The target is an anti-sigma factor antagonist from Actinomycetes.

Target sequence: MAENHPAVPGKADFDVAETWVKQVVVLSASGDLDMLIAPRLTDAIDSALAKHPNGLIIDLSRVEFLGSAGISVLMAAHGKMGESGRFTVVADGPATHRPLTLLGLHEIISVHRTLDDALSKLADA

Starting minibinder: PARLSDAEIERRIDRAKRDNEELYRELRREGADEYIEEVEGFYDLLRRLGRSMSEEDVEQALDYIREYMIHVLDRARAA

This is the structural model for those sequences.
């Protein structure tokens, strides 16, 4: 039901799913990660981190566009994980990996093209 | 220089805004003007990070946000 704002025809539905692989939490996002939706990803990250995982993966494989608000959420998650370095992002293709590489963020945030690679990186402690 | 100054980055953003003026109007016509805030947020990100980017990467990032506007517009019209 629309709640007093105009419908945006053709907008992809956004979803964030939380799963666990041992002590690593994986947040799998889909749709457009823009300023309307970014607070929901922030809330999911904060909720997951409150469970004290050994690592955090944000899987963007099904994200169709990565906006500036979404990028800011990723940078904040990187800061929250601090020196532990057990934060990584899954991104592949023009909607997600391209903006991260153009902005140079792949040199700051650990980025892998597949979830399996990201899980292997964090298991390799 | 290898990197652009803040003033050079701002000139590139200003040019992109002028080149994309019709896209902004089209977004408003389709009721998708909330995405204009996202585009402006992306320009703010370029202002923050652009000094650490090559000139070519700044131009490609500006192309990326233009492609985003076209993508949103195409989805709005296909509904």
């Amino acid at each position: 039901m629309a709640e007093n704002h105009p419908a945006v025809p053709g907008k992809a539905d956004f979803d964030v799913a939380e799963t666990w692989v041992k002590q690593v939490v994986v947040l799998s996002a889909s749709g457009d990660l823009d300023m309307l939706i970014a607070p929901r990803l922030t809330d999911a990250i904060d909720s997951a981190l409150a469970k004290h995982p050994n690592g955090l993966i944000i899987d963007l494989s099904r994200v169709e566009f990565l906006g500036s608000a979404g990028i800011s959420v990723l940078m904040a998650a990187h800061g929250k994980m601090g020196e532990s370095g057990r934060f990584t992002v899954v991104a592949d293709g023009p909607a997600t990996h391209r903006p991260l590489t153009l902005l140079g963020l792949h040199e700051i945030i650990s980025v892998h093209r597949t979830l399996d690679d990201a899980l292997s990186k964090l298991a390799d402690a | 220089p290898a990197r652009l100054s803040d003033a050079e980055i701002e000139r590139r953003i200003d040019r992109a805004k002028r080149d994309n003026e019709e896209l902004y109007r089209e977004l408003r016509r389709e009721g998708a003007d909330e995405y204009i805030e996202e585009v402006e947020g992306f320009y703010d990100l370029l202002r923050r990070l652009g000094r650490s980017m090559s000139e070519e990467d700044v131009e490609q990032a500006l192309d990326y946000i233009r492609e985003y506007m076209i993508h949103v517009l195409d989805r709005a019209r296909a509904a």

All structures here were computed, and every change in binding reflects how a prediction model scored that variant's interface, with nothing measured.

The first mutant was Glu34Ile/Phe42Tyr, and its predicted effect was positive. In the binder's second helix, Glu34 had rested against target Leu36, while Ile34 reached Met35 as well, plausibly a better match for two greasy side chains. Tyr42 kept the phenylalanine's contact with target Ser68 but lost Leu103. Neither mutation could be credited alone, and the pair became the working design.

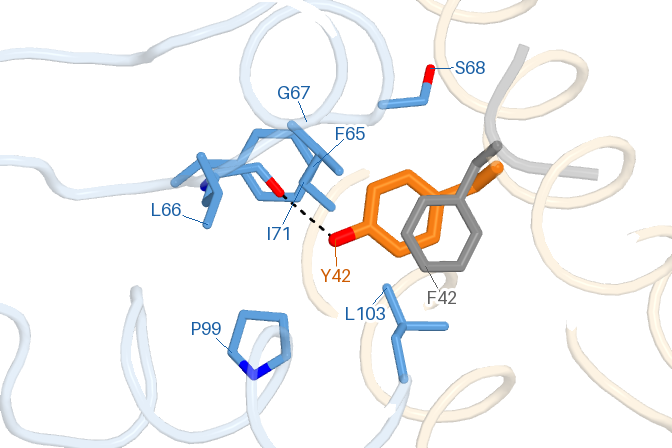
Phe42Tyr near target Ser68, Ile71 and Leu103, with the old side chain gray, the new one orange and target residues blue. Here and below, any dashes link polar atoms that lie close in one sampled model; the text follows the consensus of the predictions, so the two can differ.

Ile34Glu/Tyr68Asp was far inferior by the score and was discarded. The model could not place this binder with confidence. Since the starting design had tolerated Glu34, suspicion fell on Asp68 in the third helix, which replaced a ring lying against target Phe65 with a negative charge close to target Asp32 and Asp34.

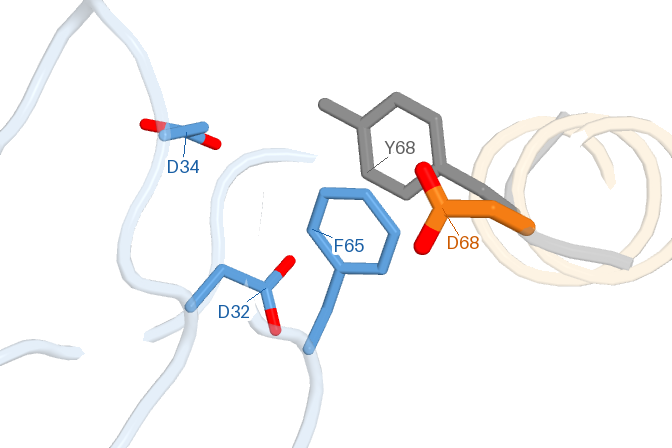
Tyr68Asp, laid onto the earlier design's pose, beside target Asp32, Asp34 and Phe65.

Leu45Arg/Tyr68Trp was predicted to be very harmful and was dropped. Leu45, in the second helix, had nestled against target Ser68 and Ile71. Arg45 still touched Ile71 and made hydrogen bonds to Ser68 and Ser72, but binder Glu38 lost its bond to the Ser68 side chain. Trp68 stayed on target Phe65. A charge in a partly hydrophobic site may have been costly, although the bulkier ring could also have contributed.

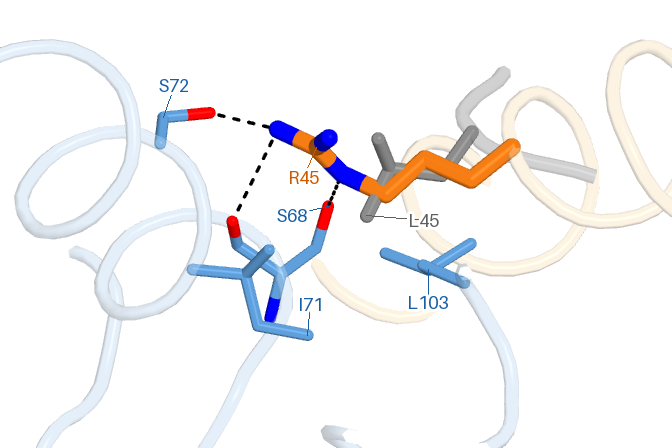
Leu45Arg among target Ser68, Ile71, Ser72 and Leu103.

Glu38Ile/Ala61Ser had a negative predicted effect and was not kept. From the second helix, Glu38 had hydrogen-bonded to the backbone of target Met35, Ser68 and Ala69 and to the Ser68 side chain. The last two residues begin a helix, where exposed backbone amides welcome a carboxylate. Ile38 touched target Asp34, Met35 and Leu36 but made none of these bonds, the likelier cause of the decline, since Ser61, like the alanine, only grazed the target.

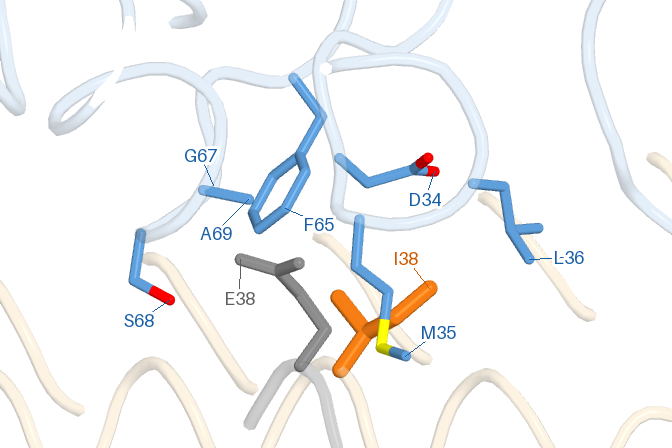
Glu38Ile near target Asp34, Met35, Leu36, Ser68 and Ala69.

For Tyr35Lys/Leu49Phe the predicted effect was strongly negative, so the working design stood. Tyr35 had lain against target Val8, Gly10 and Leu36 and bonded to the Lys11 backbone. Lys35 traded all this for a salt bridge with target Asp34, and the binder's Arg75 and Ala76 also let go of the target's N-terminal loop. At the far end of the second helix, Phe49 left target Leu103 for Met75, Leu105 and Ile108. Either the loosened loop or the displaced packing could have been responsible.

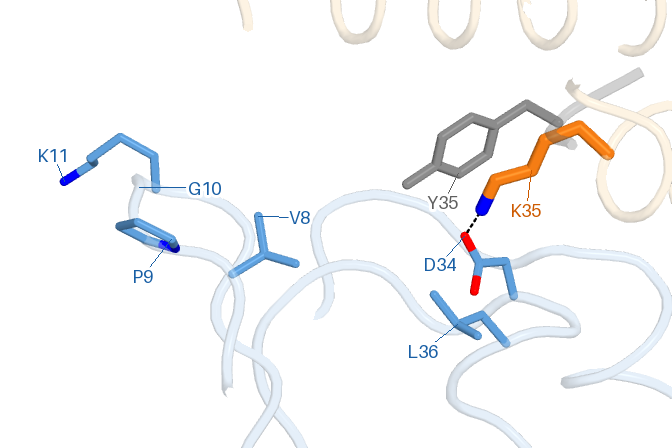
Tyr35Lys beside target Val8, Gly10, Lys11, Asp34 and Leu36.

Glu67Arg/Tyr68Ile, both in the third helix, was predicted to be helpful and became the working design. Glu67 had held no steady contact in the preceding model, Arg67 sat near the like charge of target Arg98, and Ile68 touched target Phe65 more lightly than the tyrosine had. None of that explained a gain. The benefit may have been indirect, as binder Ile34 picked up target Val8 and Asp34, and binder Tyr35 gave up several contacts for a hydrogen bond to target Asp32.

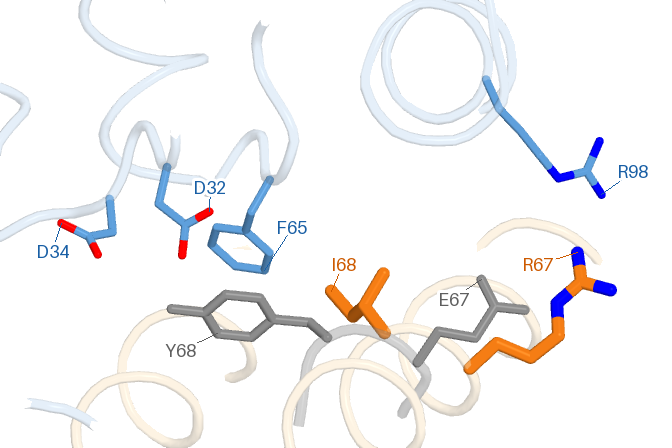
Glu67Arg and Tyr68Ile with target Asp32, Asp34, Phe65 and Arg98.

Ala61Leu/Ala76Arg was predicted to be harmless, with no real gain, and was left behind. In the third helix, Leu61 reached target Leu102 and Leu103, where alanine had only brushed Leu102. Near the binder's C-terminus, however, Arg76 lost the alanine's contact with target Pro9 and merely skimmed Val8. A gain and a loss may have cancelled.

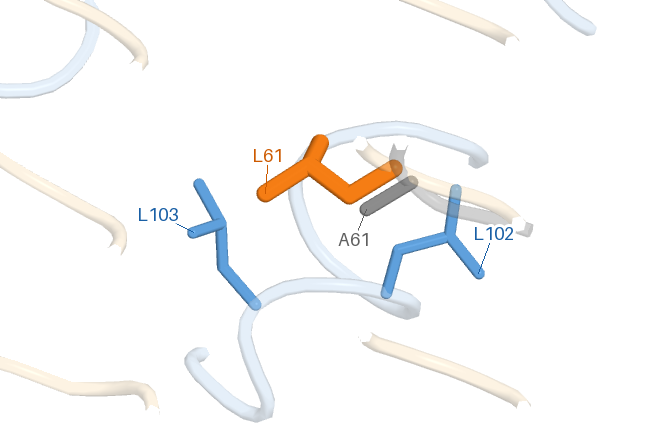
Ala61Leu next to target Leu102 and Leu103.

The single mutation Arg75His was inferior by the score and was rejected. Late in the third helix, Arg75 had lain against target Gly10 and formed a salt bridge with Asp32. Histidine, shorter and mostly uncharged, held no steady contact, and binder Tyr35 lost its own bond to Asp32. This acidic spot appeared to need arginine's reach and charge.

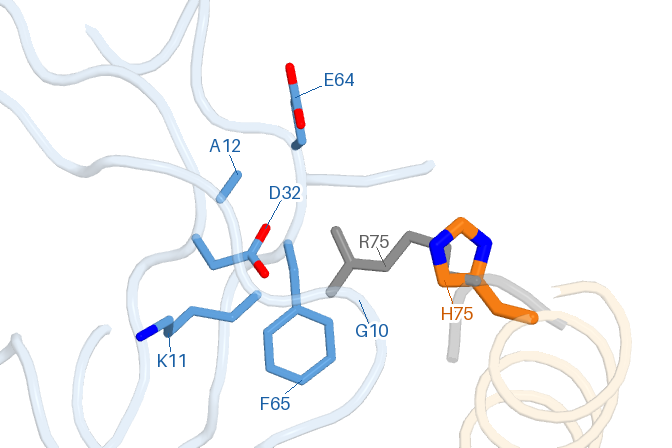
Arg75His near target Gly10, Asp32, Glu64 and Phe65.

With Glu37Gly/Met53Leu the predicted effect was positive, and both mutations were carried forward. In the second helix, Gly37 only grazed target Met35 and Ser68, giving up the glutamate's firmer contact with Met35. Leu53, in the loop before the third helix, met target Leu103 just as methionine had. The contacts offered no clear reason for the improvement.

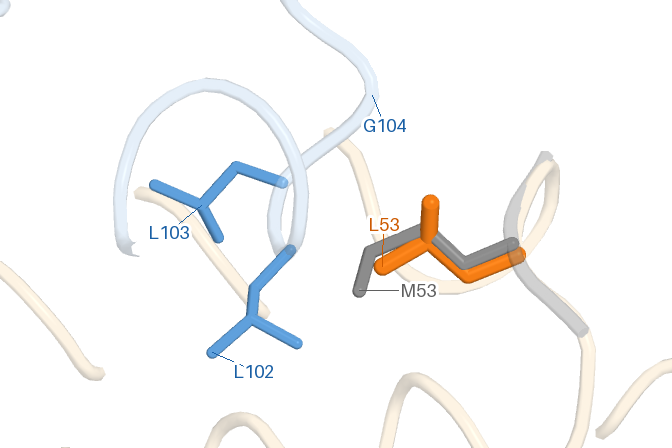
Met53Leu beside target Leu102, Leu103 and Gly104.

Reverting with Arg67Glu made essentially no difference by the score, so arginine stayed. Arg67 had no steady partner by then, and Glu67 came only fleetingly near target Arg98. Charge here seemed to matter little, which suggested that Ile68 had supplied the earlier gain from Glu67Arg/Tyr68Ile.

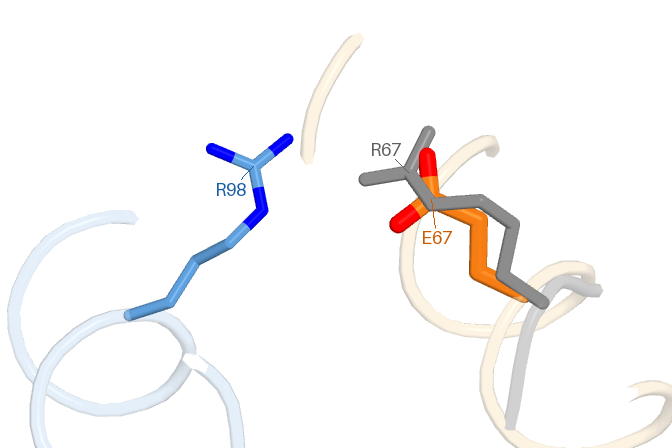
Arg67Glu and target Arg98.

Glu38Ile/Ala61Phe was predicted to be severely harmful and was set aside. No reliable arrangement of the complex emerged. The mutant had again removed Glu38's hydrogen bonds to target Met35, Ser68 and Ala69, while also putting a large ring near target Leu102, and this result alone could not separate the two.

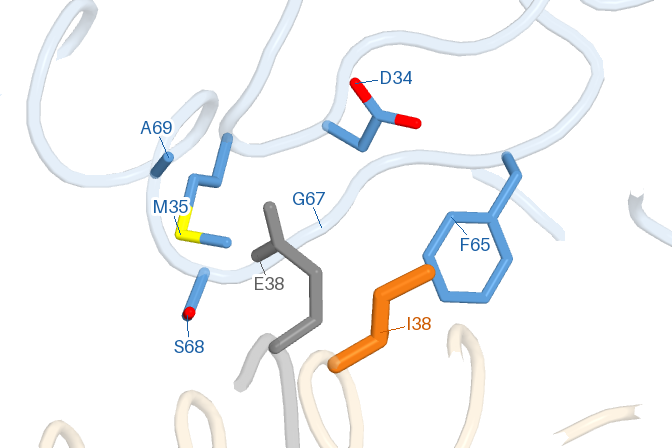
Glu38Ile with target Asp34, Met35, Gly67, Ser68 and Ala69.

Ala61Phe by itself was superior by the score and joined the working design. Where alanine had scarcely reached target Leu102, the ring settled against Pro99, Leu102 and Leu103, apparently filling a hydrophobic hollow. Binder Tyr42 lost its contacts with target Ile71, Pro99 and Leu103, while binder Leu49 gained Leu103. The result pointed to the loss of Glu38 as the trouble in the previous mutant.

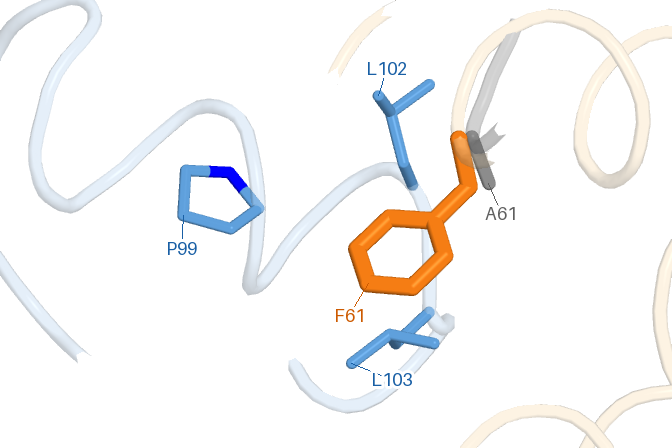
Ala61Phe among target Pro99, Leu102 and Leu103.

The predicted effect of Gly37Tyr/Leu53Trp was strongly negative, and neither mutation was retained. Tyr37 hardly touched target Met35, and Trp53 found only target Leu103, which leucine had already covered. Meanwhile binder Ile34 lost target Val8, Asp34 and Met35. The two rings had gained no new partners, and their bulk may have shifted the second helix.

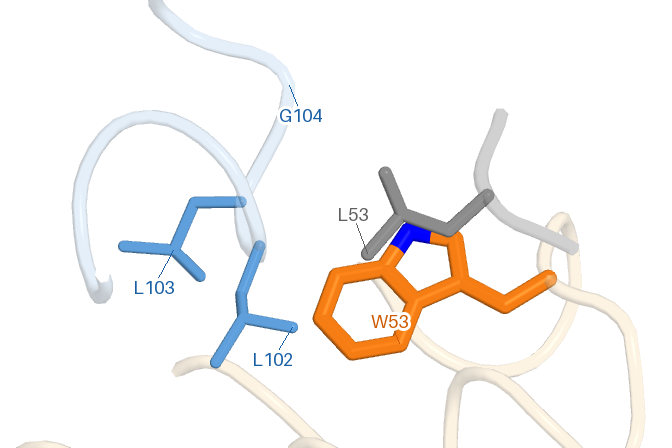
Leu53Trp beside target Leu102, Leu103 and Gly104.

Leu45Ala/Ala76Leu also fell far below the working design by the score and was dropped. Leu45 had spanned target Ser68, Ile71 and Leu103, whereas alanine just brushed Leu103, probably leaving a gap. Leu76 sat less snugly against target Pro9 than alanine had, and binder Arg75 lost target Gly10. Both mutations thinned the packing, so the blame could not be divided.

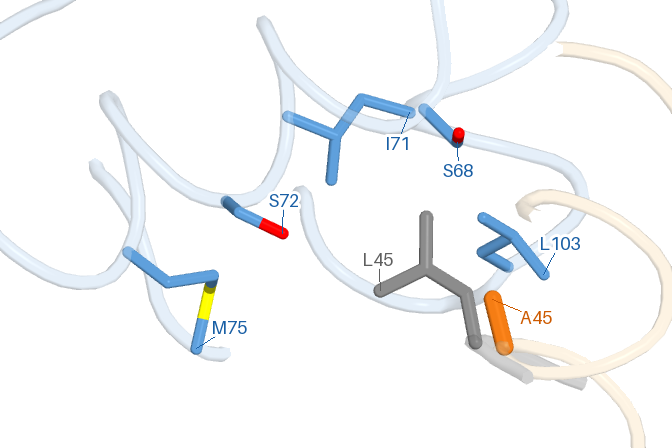
Leu45Ala near target Ser68, Ile71, Met75 and Leu103.

Tyr42Ala was predicted to be harmful, and tyrosine remained. By this stage Tyr42 was hydrogen-bonded to the backbone of target Leu66 and lay along Gly67 and Ser68. Alanine kept only a faint contact with Ser68. The ring's surface and its hydroxyl were lost together, and both may have mattered.

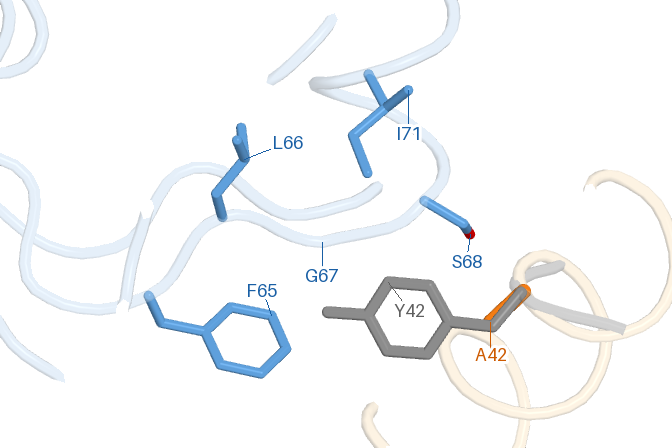
Tyr42Ala beside target Leu66, Gly67 and Ser68.

Leu53Phe/Phe61Ile had a large negative predicted effect and was not adopted. Phe53 touched target Leu103 as leucine had. Ile61 kept target Leu102 and Leu103 but fell short of Pro99, and binder Leu45, Leu49 and Gln60 each lost a contact with the target's leucines. A β-branched side chain probably filled the hollow less well, though a second poor result with a ring at binder position 53 left that mutation under suspicion too.

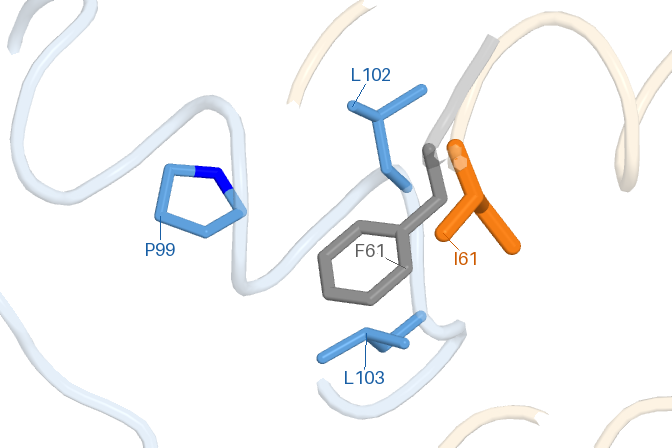
Phe61Ile among target Pro99, Leu102 and Leu103.

Ala32Gln was predicted to be harmless but no help, so alanine was kept. At the edge of the interface in the second helix, Ala32 had just grazed target Val8, and glutamine found no steady partner. Binder Ile34 and Tyr35 also slipped off Val8, suggesting that this contact counted for little.

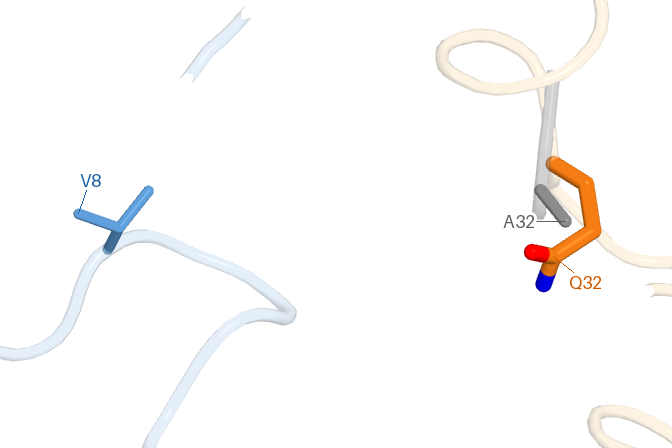
Ala32Gln near target Val8.

By the score, Leu49Ile was inferior, and leucine was retained. Leu49 had bridged target Leu103 and Leu105, while its isomer reached only Leu103, and binder Leu45 lost target Ser68. A new salt bridge between binder Arg75 and target Glu64 did not make up the difference. With size and hydrophobicity nearly unchanged, side-chain shape was the likely cause.

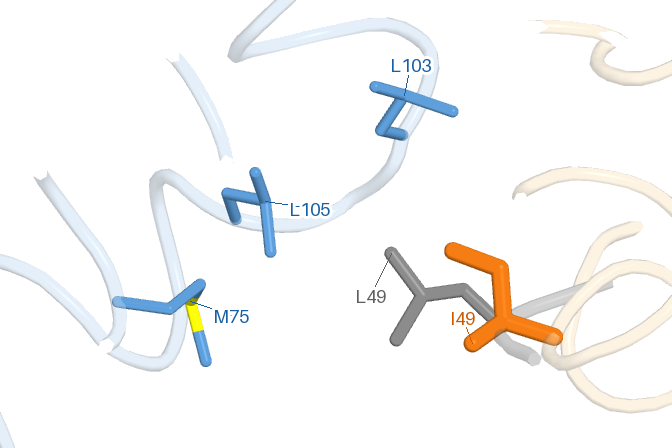
Leu49Ile with target Met75, Leu103 and Leu105.

Gly41Tyr/Tyr42Ser was predicted to be very harmful and was rejected. In the second helix, Gly41 had hardly touched target Ser68, whereas Tyr41 lay against Ser68, Ala69 and Ser72 and hydrogen-bonded to Ser72. Ser42 bonded to target Ser68 but gave up the tyrosine's bond to Leu66. Binder Glu38 lost two of its bonds to Ser68, so the new contacts may have displaced more valuable ones.

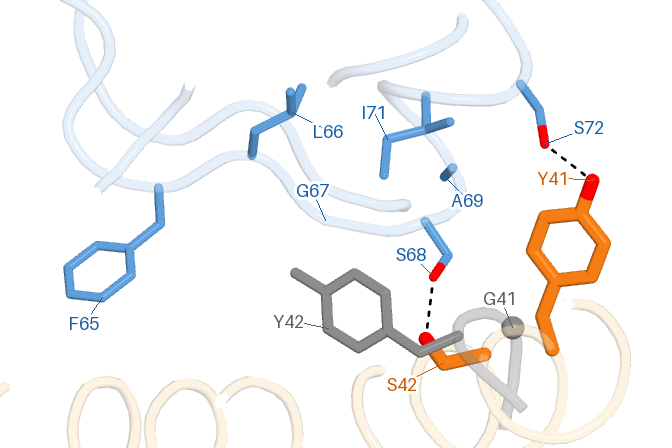
Gly41Tyr and Tyr42Ser beside target Leu66, Gly67, Ser68, Ala69 and Ser72.

The best design was therefore the one reached with Ala61Phe, carrying Glu34Ile/Glu37Gly/Phe42Tyr/Met53Leu/Ala61Phe/Glu67Arg/Tyr68Ile. It was far superior to the start by the score, and its interface was predicted with confidence.

Final sequence: PARLSDAEIERRIDRAKRDNEELYRELRREGADIYIGEVEGYYDLLRRLGRSLSEEDVEQFLDYIRRIMIHVLDRARAA

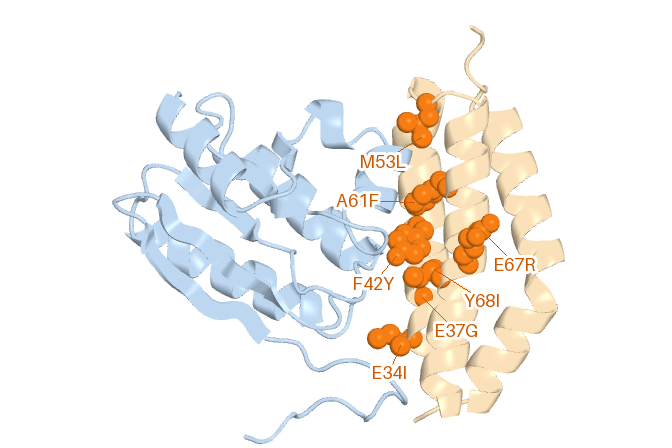
The final complex, with the target pale blue, the binder pale orange and side chains that differ from the start shown as orange spheres.

The predictions favored a binder with a polar anchor flanked by well-fitted hydrophobic side chains. The anchor was Glu38, bonded to the backbone of target Met35, Ser68 and Ala69, with Tyr42 beside it bonded to target Leu66. On one side, the target's Ile71, Pro99, Leu102, Leu103 and Leu105 were best served by leucines at binder positions 45, 49 and 53 and phenylalanine at 61. On the other, the favored design set Ile34 against target Met35 and Leu36, Ile68 against target Phe65, Tyr35 and Arg75 against target Asp32, and a small Ala76 against target Pro9. Binder positions 32 and 67 tolerated the changes tried.

The predictions argued most directly against removing Glu38, shortening Tyr42 or Arg75, and swapping Leu49 for isoleucine. With less certainty, because the mutations came in pairs, they also disfavored charges at binder positions 35, 45 and 68, alanine at 45, isoleucine at 61, and large rings at 37, 41 and 53. New hydrogen bonds or salt bridges did not rescue mutants that disturbed the anchor or the packing around it.